# Tuning a minibinder against the bacterial UPF0234 protein IMW88_02080

The starting design is a 92-residue minibinder that lays its first and third helices against the bacterial UPF0234 protein IMW88_02080.

Starting design: MSPIQAFYALQEALQHIYQTVRDPRELRRELRRLMRRFRRLRRRLEREIERLARDGSEESRERRRKLIRVQREADRLFRVAQQEVEAQARAQ

Target: MPSFDIVSRADLQLIDNAVNITRKEIANRFDFKDVPVELDLRKKEHLLVITTESEMKLNQIIDVLLSRTMRQGVDVKMYDLSKPVEPTGKLIRKTIPIRNGLSQEEAKKLVKYIKELGLKVQASVMDDMVRVSGKKIDDLQTVIQHCKKAPFDFALQFVNMKS

A model of the two together, with the target as the first chain:
């Protein structure tokens, strides 16, 4: 039976590429001369920690990060930017969780949304992902298109398409 | 279409532009077009946020807080696009 999986899983190699490009771009900017900047990608913890001197500089770093992340083909909703900035000595620090799987609440919201489309498909939560199956590949493609347009605050990738 | 749905549509469009448009002149044109759409969304958000501020209900306060967060996210993406347009113009 045709199926695919909906995940919210970072491609950490692509994120690492974006972070490296961001470090290089920031290091070459004249307005960052003598400005402390650290981008620490903690892959095992799925965290990106940015340390710099001010919120203005932090926001400039994040702006570059988002553009370079999009160029890598990674949805910027993979970054959770909601955590507040914290002081650390004379500097400030932003901890940015990188989404790694759907939460149970997110997966249930996604299943409910898919059921409400009224298509002949089955959607089920499977740990940190949602599996969608049905007899018609066209119905699966319709689910994908609707999910791309849905107002979710979490990123989605559609993988493991099986005919 | 709700303002939140409109925001996520613009975010997806921005991502698509970055993934598919390679020519610097075309990139600037597409980003400027998208920036006009962001400006329209910002005005719509400002009106709704102001309207909800005059309604003192708890439901209105919660919705207002969410729209303010969406506005902040939209402003950031607008800045990302603006900076890219400026960077590409200097490379000429």
């Amino acid at each position: 039976m045709p199926s695919f999986d909906i995940v919210s899983r970072a491609d950490l190699q692509l994120i690492d590429n974006a972070v490296n490009i961001t470090r290089k771009e920031i290091a070459n900017r004249f307005d960052f001369k003598d400005v402390p900047v650290e981008l620490d990608l903690r892959k095992k913890e799925h965290l990106l920690v940015i340390t710099t001197e001010s919120e203005m500089k932090l926001n400039q770093i994040i702006d570059v990060l988002l553009s370079r992340t999009m160029r890598q083909g990674v949805d910027v909703k993979m970054y959770d930017l909601s955590k507040p900035v914290e002081p650390t000595g004379k500097l400030i620090r932003k901890t940015i969780p990188i989404r790694n799987g759907l939460s149970q609440e997110e997966a249930k919201k996604l299943v409910k949304y898919i059921k409400e489309l009224g298509l002949k498909v089955q959607a089920s939560v499977m740990d940190d992902m949602v599996r969608v199956s049905g007899k018609k590949i066209d119905d699966l493609q319709t689910v994908i298109q609707h999910c791309k347009k849905a107002p979710f605050d979490f990123a989605l990738q559609f993988v493991n398409m099986k005919s | 279409m709700s303002p939140i749905q409109a925001f996520y549509a613009l975010q997806e469009a921005l991502q698509h532009i970055y993934q598919t448009v390679r020519d610097p002149r075309e990139l600037r044109r597409e980003l400027r077009r998208l920036m006009r759409r962001f400006r329209r969304l910002r005005r719509r958000l400002e009106r709704e946020i102001e309207r909800l501020a005059r309604d003192g209900s708890e439901e209105s306060r919660e919705r207002r807080r969410k729209l303010i967060r969406v506005q902040r996210e939209a402003d950031r993406l607008f800045r990302v696009a603006q900076q890219e347009v400026e960077a590409q113009a200097r490379a000429q």

Binder helix 3 follows a helical stretch of the target from Asn59 to Arg68. Helix 1 covers target Met70 and its neighbours through Lys77, and reaches a loop around Pro151. All structures and effects on binding are computational judgments from a model's view of the interface, not measurements. Each trial starts from the baseline, the best design so far.

## Trial 1: E84M

Problem: Binder Glu84, on helix 3, forms a salt bridge with target Arg68. What happens with methionine there?

Solution: Predicted affinity falls sharply, and Glu84 stays. Met84 only grazes target Ser67. A neutral side chain cannot pair with the charge of Arg68, which probably contributes to the loss.

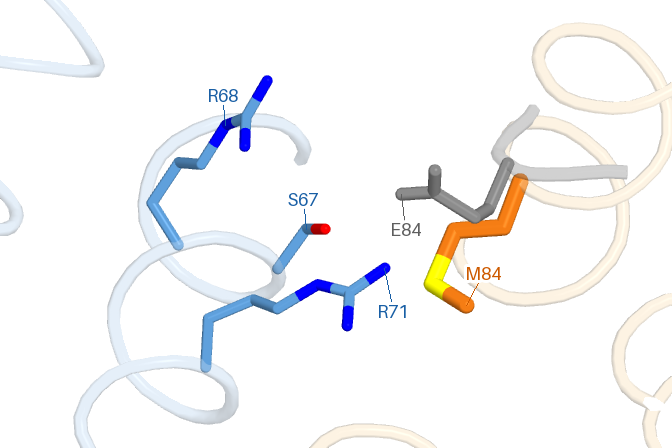
E84M beside target Ser67, Arg68 and Arg71, with the old side chain gray, the new one orange and target residues blue. Only one of the repeated predictions is pictured each time, with dashes for its possible hydrogen bonds; the text follows the consensus of the predictions, so the two can differ.

## Trial 2: V80I

Problem: Binder Val80, on helix 3, rests against target Asp63 and Ser67. How does the slightly larger isoleucine fare?

Solution: It ranks better, and V80I joins the baseline. Ile80 keeps those contacts and reaches target Leu66, likely filling hydrophobic space. Binder Arg76 also gains a hydrogen bond to the backbone of target Asn59. Meanwhile, binder Tyr18 leaves Ser67 and Glu84 loses its salt bridge, so that bridge alone may not explain trial 1.

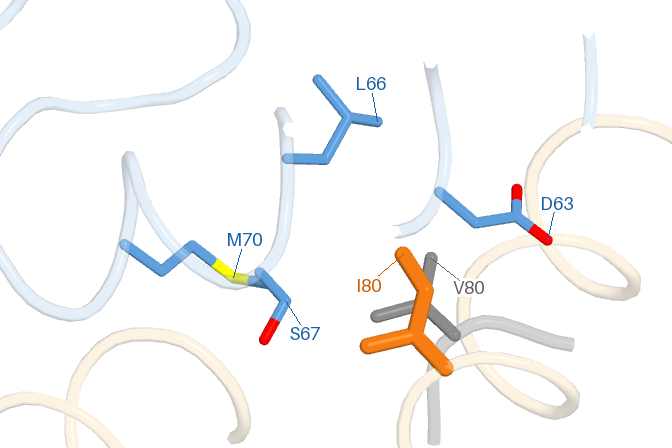
V80I with target Asp63, Leu66, Ser67 and Met70.

## Trial 3: R76L

Problem: On helix 3, binder Arg76 hydrogen-bonds to target Asn59, lies against Ile62 and forms a salt bridge with Asp63. What does leucine do here?

Solution: The modelled interface deteriorates badly, so Arg76 remains. Leu76 touches target Leu66 but has none of arginine's partners. Hydrophobic contact seems a poor substitute for that polar network.

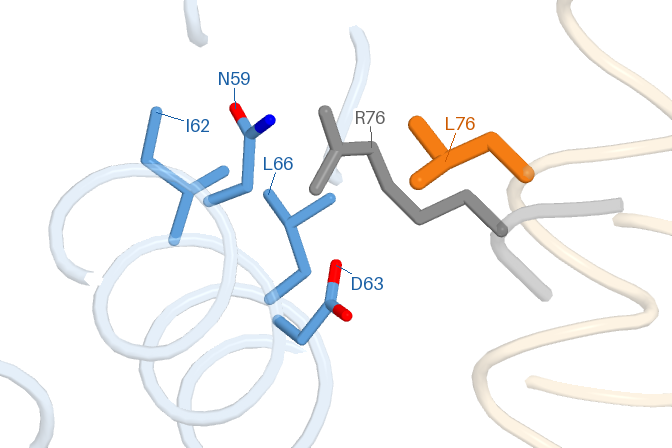
R76L with target Asn59, Ile62, Asp63 and Leu66.

## Trial 4: Q19A

Problem: Binder Gln19, on helix 1, sits against Gly73 in a target loop. What follows from shortening it to alanine?

Solution: Predicted affinity rises, and Q19A is carried forward. Ala19 just brushes target Met70 and Gly73. No new bond explains the gain, though a small side chain may fit more easily beside the loop.

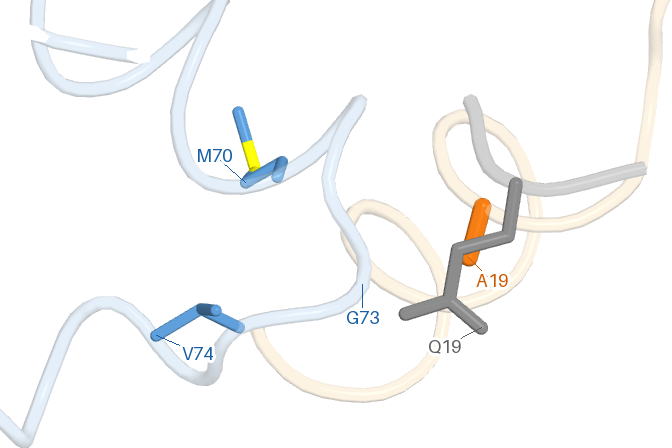
Q19A near target Met70, Gly73 and Val74.

## Trial 5: A89Q

Problem: Binder Ala89, on helix 3, makes no lasting contact with the target. What is the effect of a longer, polar glutamine?

Solution: The design ranks about the same, and the baseline stands. Gln89 finds no stable partner either, suggesting that this position lies outside the interface.

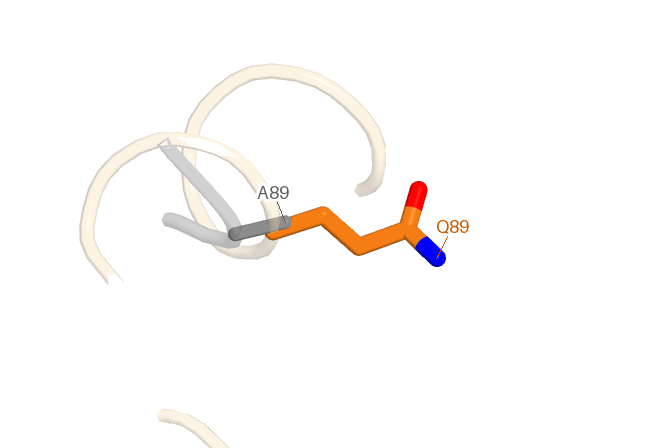
A89Q, with no target residue near enough to show.

## Trial 6: Q5F

Problem: Binder Gln5, early in helix 1, leans on target Pro151. How does phenylalanine compare?

Solution: Predicted affinity holds roughly steady, so Gln5 stays. Phe5 meets the same proline. Aromatic rings often stack well on proline, but this one apparently adds little.

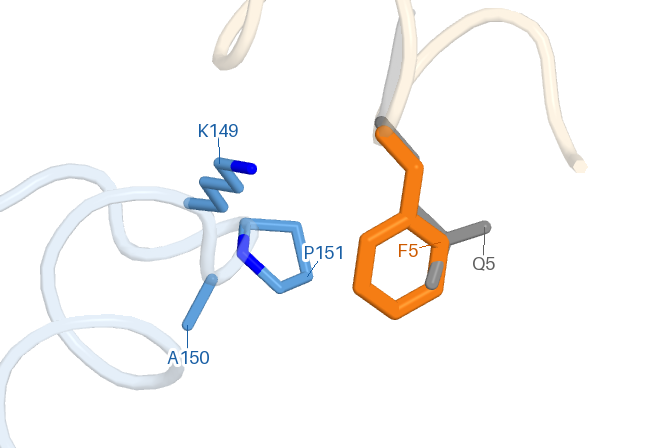
Q5F beside target Lys149, Ala150 and Pro151.

## Trial 7: Q15A

Problem: Binder Gln15, on helix 1, contacts target Met70 and Asp75, and hydrogen-bonds to Asp75 and the backbone of Val76. What if it becomes alanine?

Solution: The design is predicted to bind worse and is set aside. Ala15 retains only the Met70 contact, and binder Ile80 loses touch with target Ser67. The missing hydrogen bonds are the likely cause.

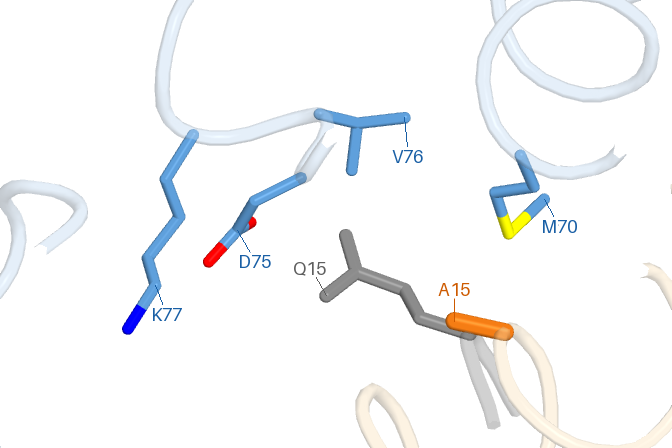
Q15A with target Met70, Asp75, Val76 and Lys77.

## Trial 8: A19S

Problem: Binder Ala19 lightly touches target Met70 and Gly73. How does adding a hydroxyl, as serine, affect the design?

Solution: It comes out about level in the prediction, and Ala19 stays. Ser19 makes the same faint contacts, suggesting that small size counts for more than polarity here.

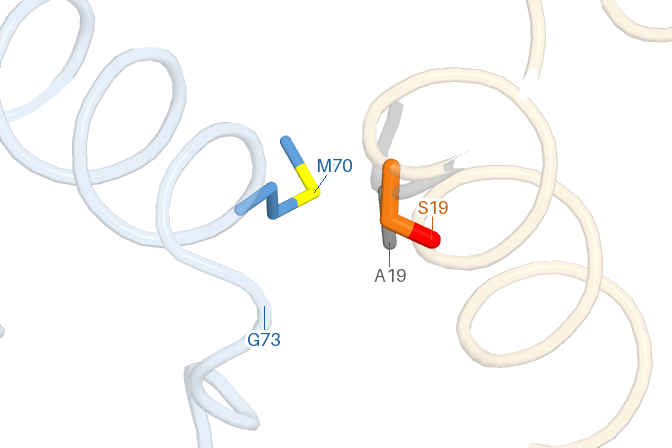
A19S near target Met70 and Gly73.

## Trial 9: Y18W

Problem: In the current baseline, binder Tyr18 on helix 1 lies across target Ser67, Met70 and Arg71. What does tryptophan's larger ring do?

Solution: It comes out behind in the prediction, so Tyr18 is retained. Trp18 touches the same residues, while binder Arg76 and Ile80 gain contacts with target Leu66 and Met70, respectively. These contacts do not explain the decline; the bulkier ring may simply fit less well.

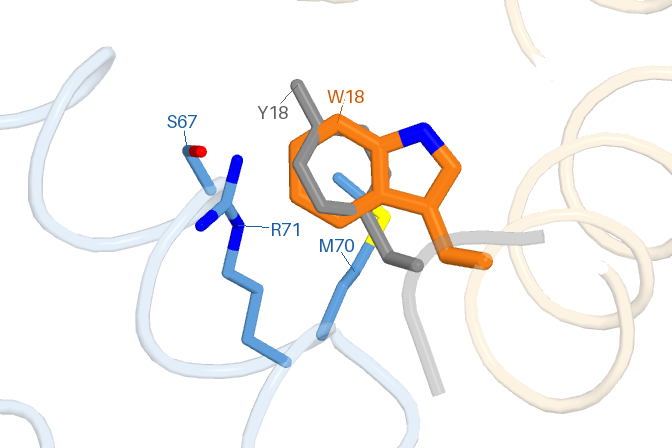
Y18W against target Ser67, Met70 and Arg71.

## Trial 10: Q15W

Problem: Binder Gln15 rests on target Met70 and Asp75, with hydrogen bonds to Asp75 and the Val76 backbone. How does tryptophan fare in its place?

Solution: It ranks far worse, and Gln15 stays. Trp15 spreads over target Met70, Gly73, Val74 and Asp75 without those hydrogen bonds. Both a smaller and a larger replacement lose ground, which points to glutamine's amide as the useful feature.

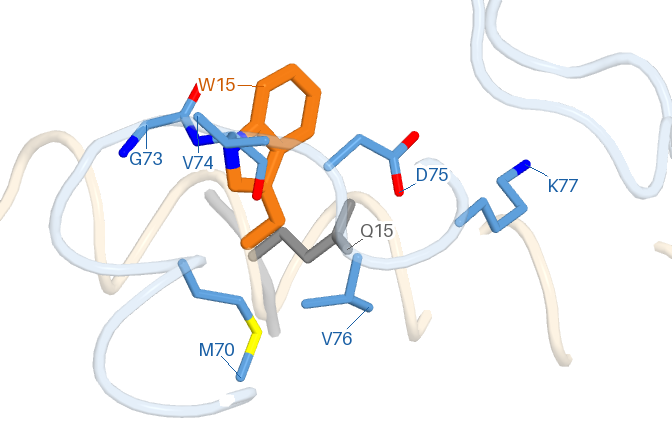
Q15W with target Met70 and Gly73 through Lys77.

## Trial 11: Q11L+L77F+A87L

Problem: Binder Gln11, on helix 1, touches target Val76 and Lys77. Binder Leu77 and Ala87, on helix 3, have no consistent target partners. What happens when they become leucine, phenylalanine and leucine, respectively?

Solution: The modelled interface improves, and all three mutations enter the baseline. Leu11 keeps glutamine's contacts, Phe77 reaches target Leu66, Met70 and Val76, and Leu87 skims target Arg68. Fuller coverage of the hydrophobic patch is a plausible reason, but no mutation was tested alone, so none can take the credit.

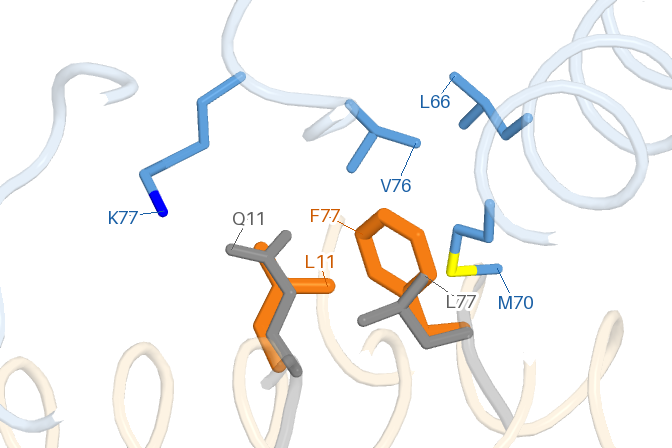
Q11L+L77F with target Leu66, Met70, Val76 and Lys77.

## Trial 12: Y18F

Problem: Binder Tyr18 contacts target Ser67, Met70 and Arg71, and its backbone hydrogen-bonds to Arg71. What comes of removing its hydroxyl?

Solution: The design is predicted to bind about as well, leaving the baseline unchanged. Phe18 loses Ser67 but keeps the other contacts and the backbone bond. The hydroxyl appears dispensable.

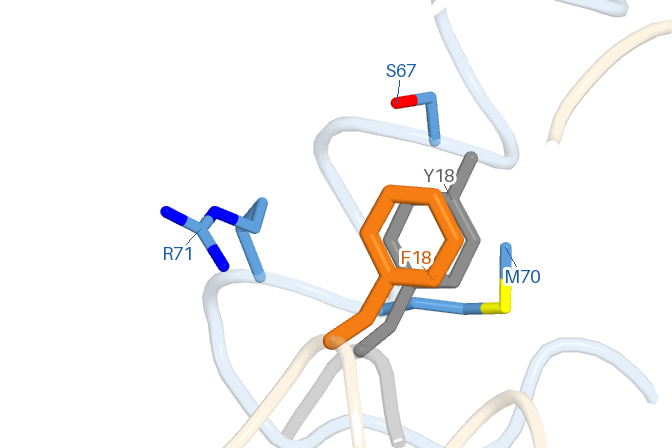
Y18F beside target Ser67, Met70 and Arg71.

## Trial 13: Q5E+Y18F+Q92L

Problem: Binder Gln5 touches target Pro151, binder Tyr18 spans target Ser67, Met70 and Arg71, and the binder's terminal Gln92 has no regular partner. How do glutamate, phenylalanine and leucine compare?

Solution: The ranking hardly moves, and none is adopted. Glu5 still meets Pro151, Phe18 keeps all of tyrosine's contacts, and Leu92 stays unengaged. The preserved contacts probably account for the tie.

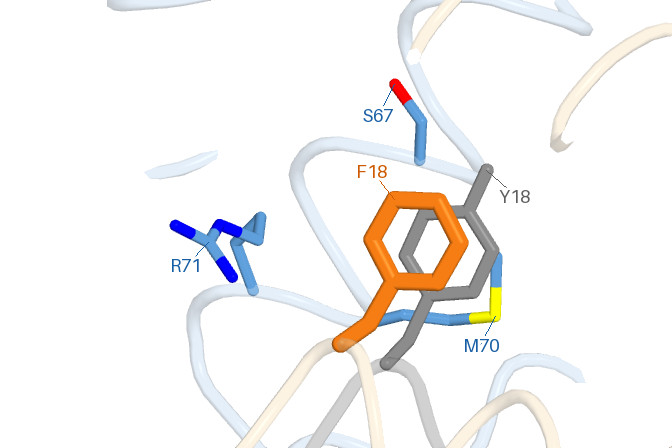
The Y18F mutation of this set, with target Ser67, Met70 and Arg71.

## Trial 14: V21A

Problem: Binder Val21, in the loop after helix 1, hydrogen-bonds through its backbone to target Arg71. What does alanine change?

Solution: Predicted affinity stays much the same, and Val21 remains. Ala21 has no persistent target contact, so this backbone bond seems to contribute little.

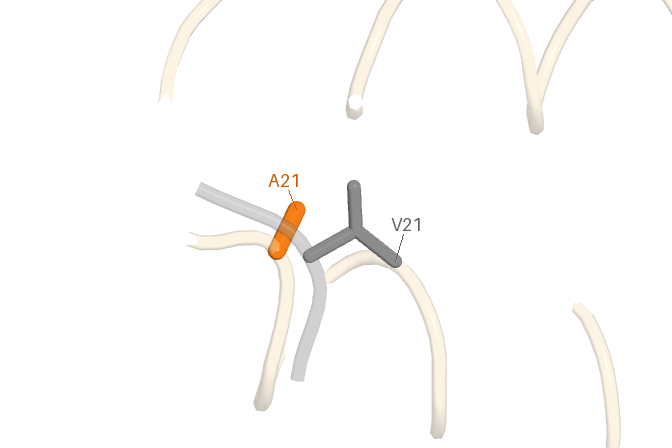
V21A, with no target residue close enough to draw.

## Trial 15: Q5Y+R76N+Q88E

Problem: Binder Gln5 touches target Pro151, binder Arg76 bonds with target Asn59 and Asp63, and binder Gln88 on helix 3 grazes target Arg71. What happens with tyrosine, asparagine and glutamate in their places?

Solution: The combination ranks worse and is dropped. Tyr5 keeps Pro151, Asn76 only brushes target Asp63, Leu66 and Leu81, and Glu88 has no stable partner. Binder Phe77 also loses target Met70, and the bridge from binder Glu84 to target Arg68 breaks. A cost from removing Arg76 would agree with trial 3, though it is not isolated here.

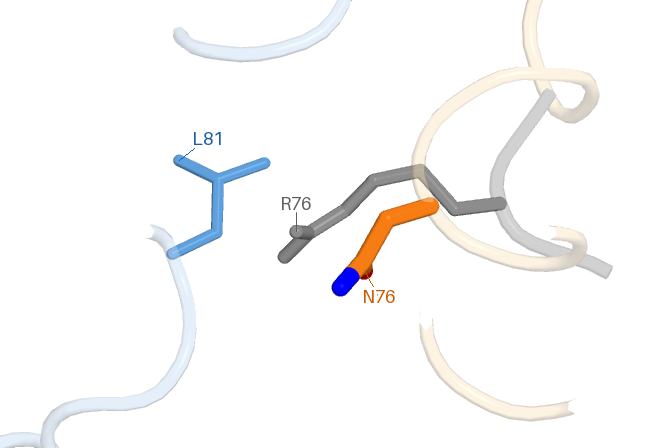
R76N near target Leu81, with the old binder laid onto the new pose.

## Trial 16: A19V+R76K+R79V

Problem: Binder Ala19 lightly meets target Met70, Arg71 and Gly73. On helix 3, Arg76 and Arg79 both form salt bridges with target Asp63, and Arg76 hydrogen-bonds to Asn59. How do valine, lysine and valine fare?

Solution: Predicted affinity falls, and the baseline stands. Only glancing contacts remain at these positions: Val19 with Met70 and Gly73, Lys76 with Asp63 and Leu66, and Val79 with Asp63. Lysine keeps the charge without reproducing arginine's bonds. The lost polar network is a likely cause, but each mutation's share is unknown.

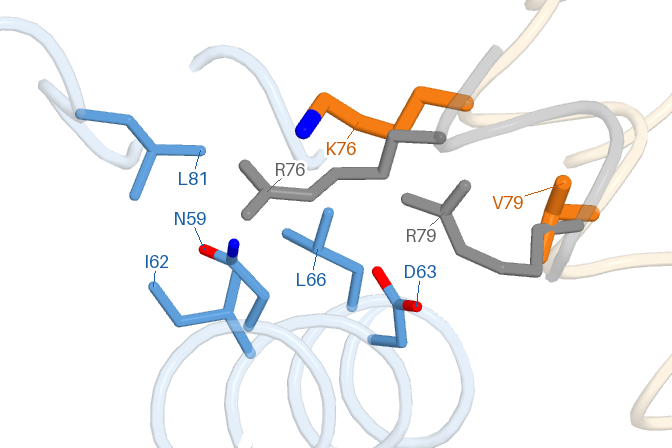
R76K+R79V with target Asn59, Ile62, Asp63, Leu66 and Leu81.

## Trial 17: Q5E+Y18F+R22E

Problem: Binder Gln5 meets target Pro151, binder Tyr18 covers target Ser67, Met70 and Arg71, and binder Arg22 sits in a loop near the like-charged Arg71. What do glutamate, phenylalanine and glutamate do?

Solution: The prediction is roughly a tie, so the mutations are not kept. Glu5 retains Pro151, and Phe18 retains Met70 and Arg71, backbone bond included. Glu22 removes the like-charge pairing but forms no salt bridge, which may be why no gain appears.

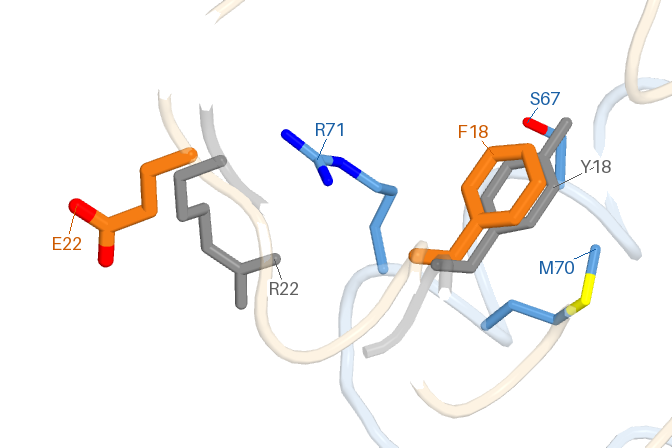
Y18F+R22E with target Ser67, Met70 and Arg71.

## What this target wants from a binder

The best design overall carries Q11L+Q19A+L77F+V80I+A87L. It is predicted to bind far better than the start, and its interface is modelled with confidence.

Final design: MSPIQAFYALLEALQHIYATVRDPRELRRELRRLMRRFRRLRRRLEREIERLARDGSEESRERRRKLIRVQREADRFFRIAQQEVELQARAQ

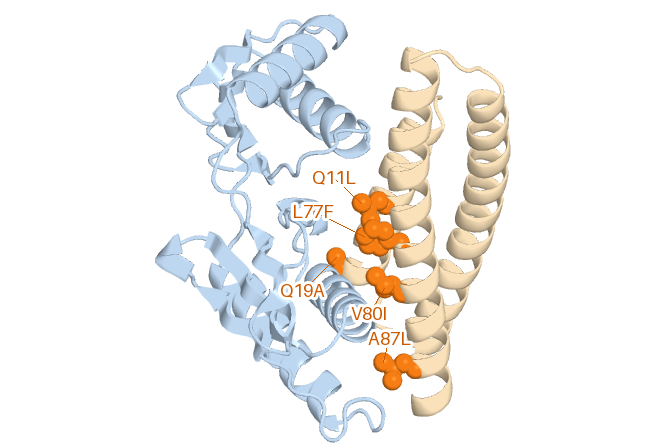
The final complex, with the target pale blue, the binder pale orange and side chains that differ from the start as orange spheres.

The predictions favor a hydrophobic centre flanked by well-placed polar bonds. Binder Leu11, Leu14, Phe77 and Ile80 cover the patch formed by target Leu66, Met70 and Val76. Isoleucine at position 80 helps by itself, whereas Leu11, Phe77 and Leu87 are supported only as a group. Leu14 is untested, as is binder Tyr8, which reaches target Lys77, Pro151 and Asp153.

Around that centre, the predictions favor binder Gln15 for hydrogen bonds to target Asp75 and Val76, Arg76 for target Asn59 and Asp63, and Glu84 opposite target Arg68. Binder Arg79 also pairs with Asp63, though its own contribution is not isolated. Position 18 suits tyrosine or phenylalanine, and position 19 a small residue such as alanine or serine. Binder positions 5, 21, 22, 89 and 92 appear tolerant.

The changes to avoid, according to the predictions, are tryptophan at position 15 or 18 and nonpolar replacements that give up the polar bonds of Gln15, Arg76 or Glu84.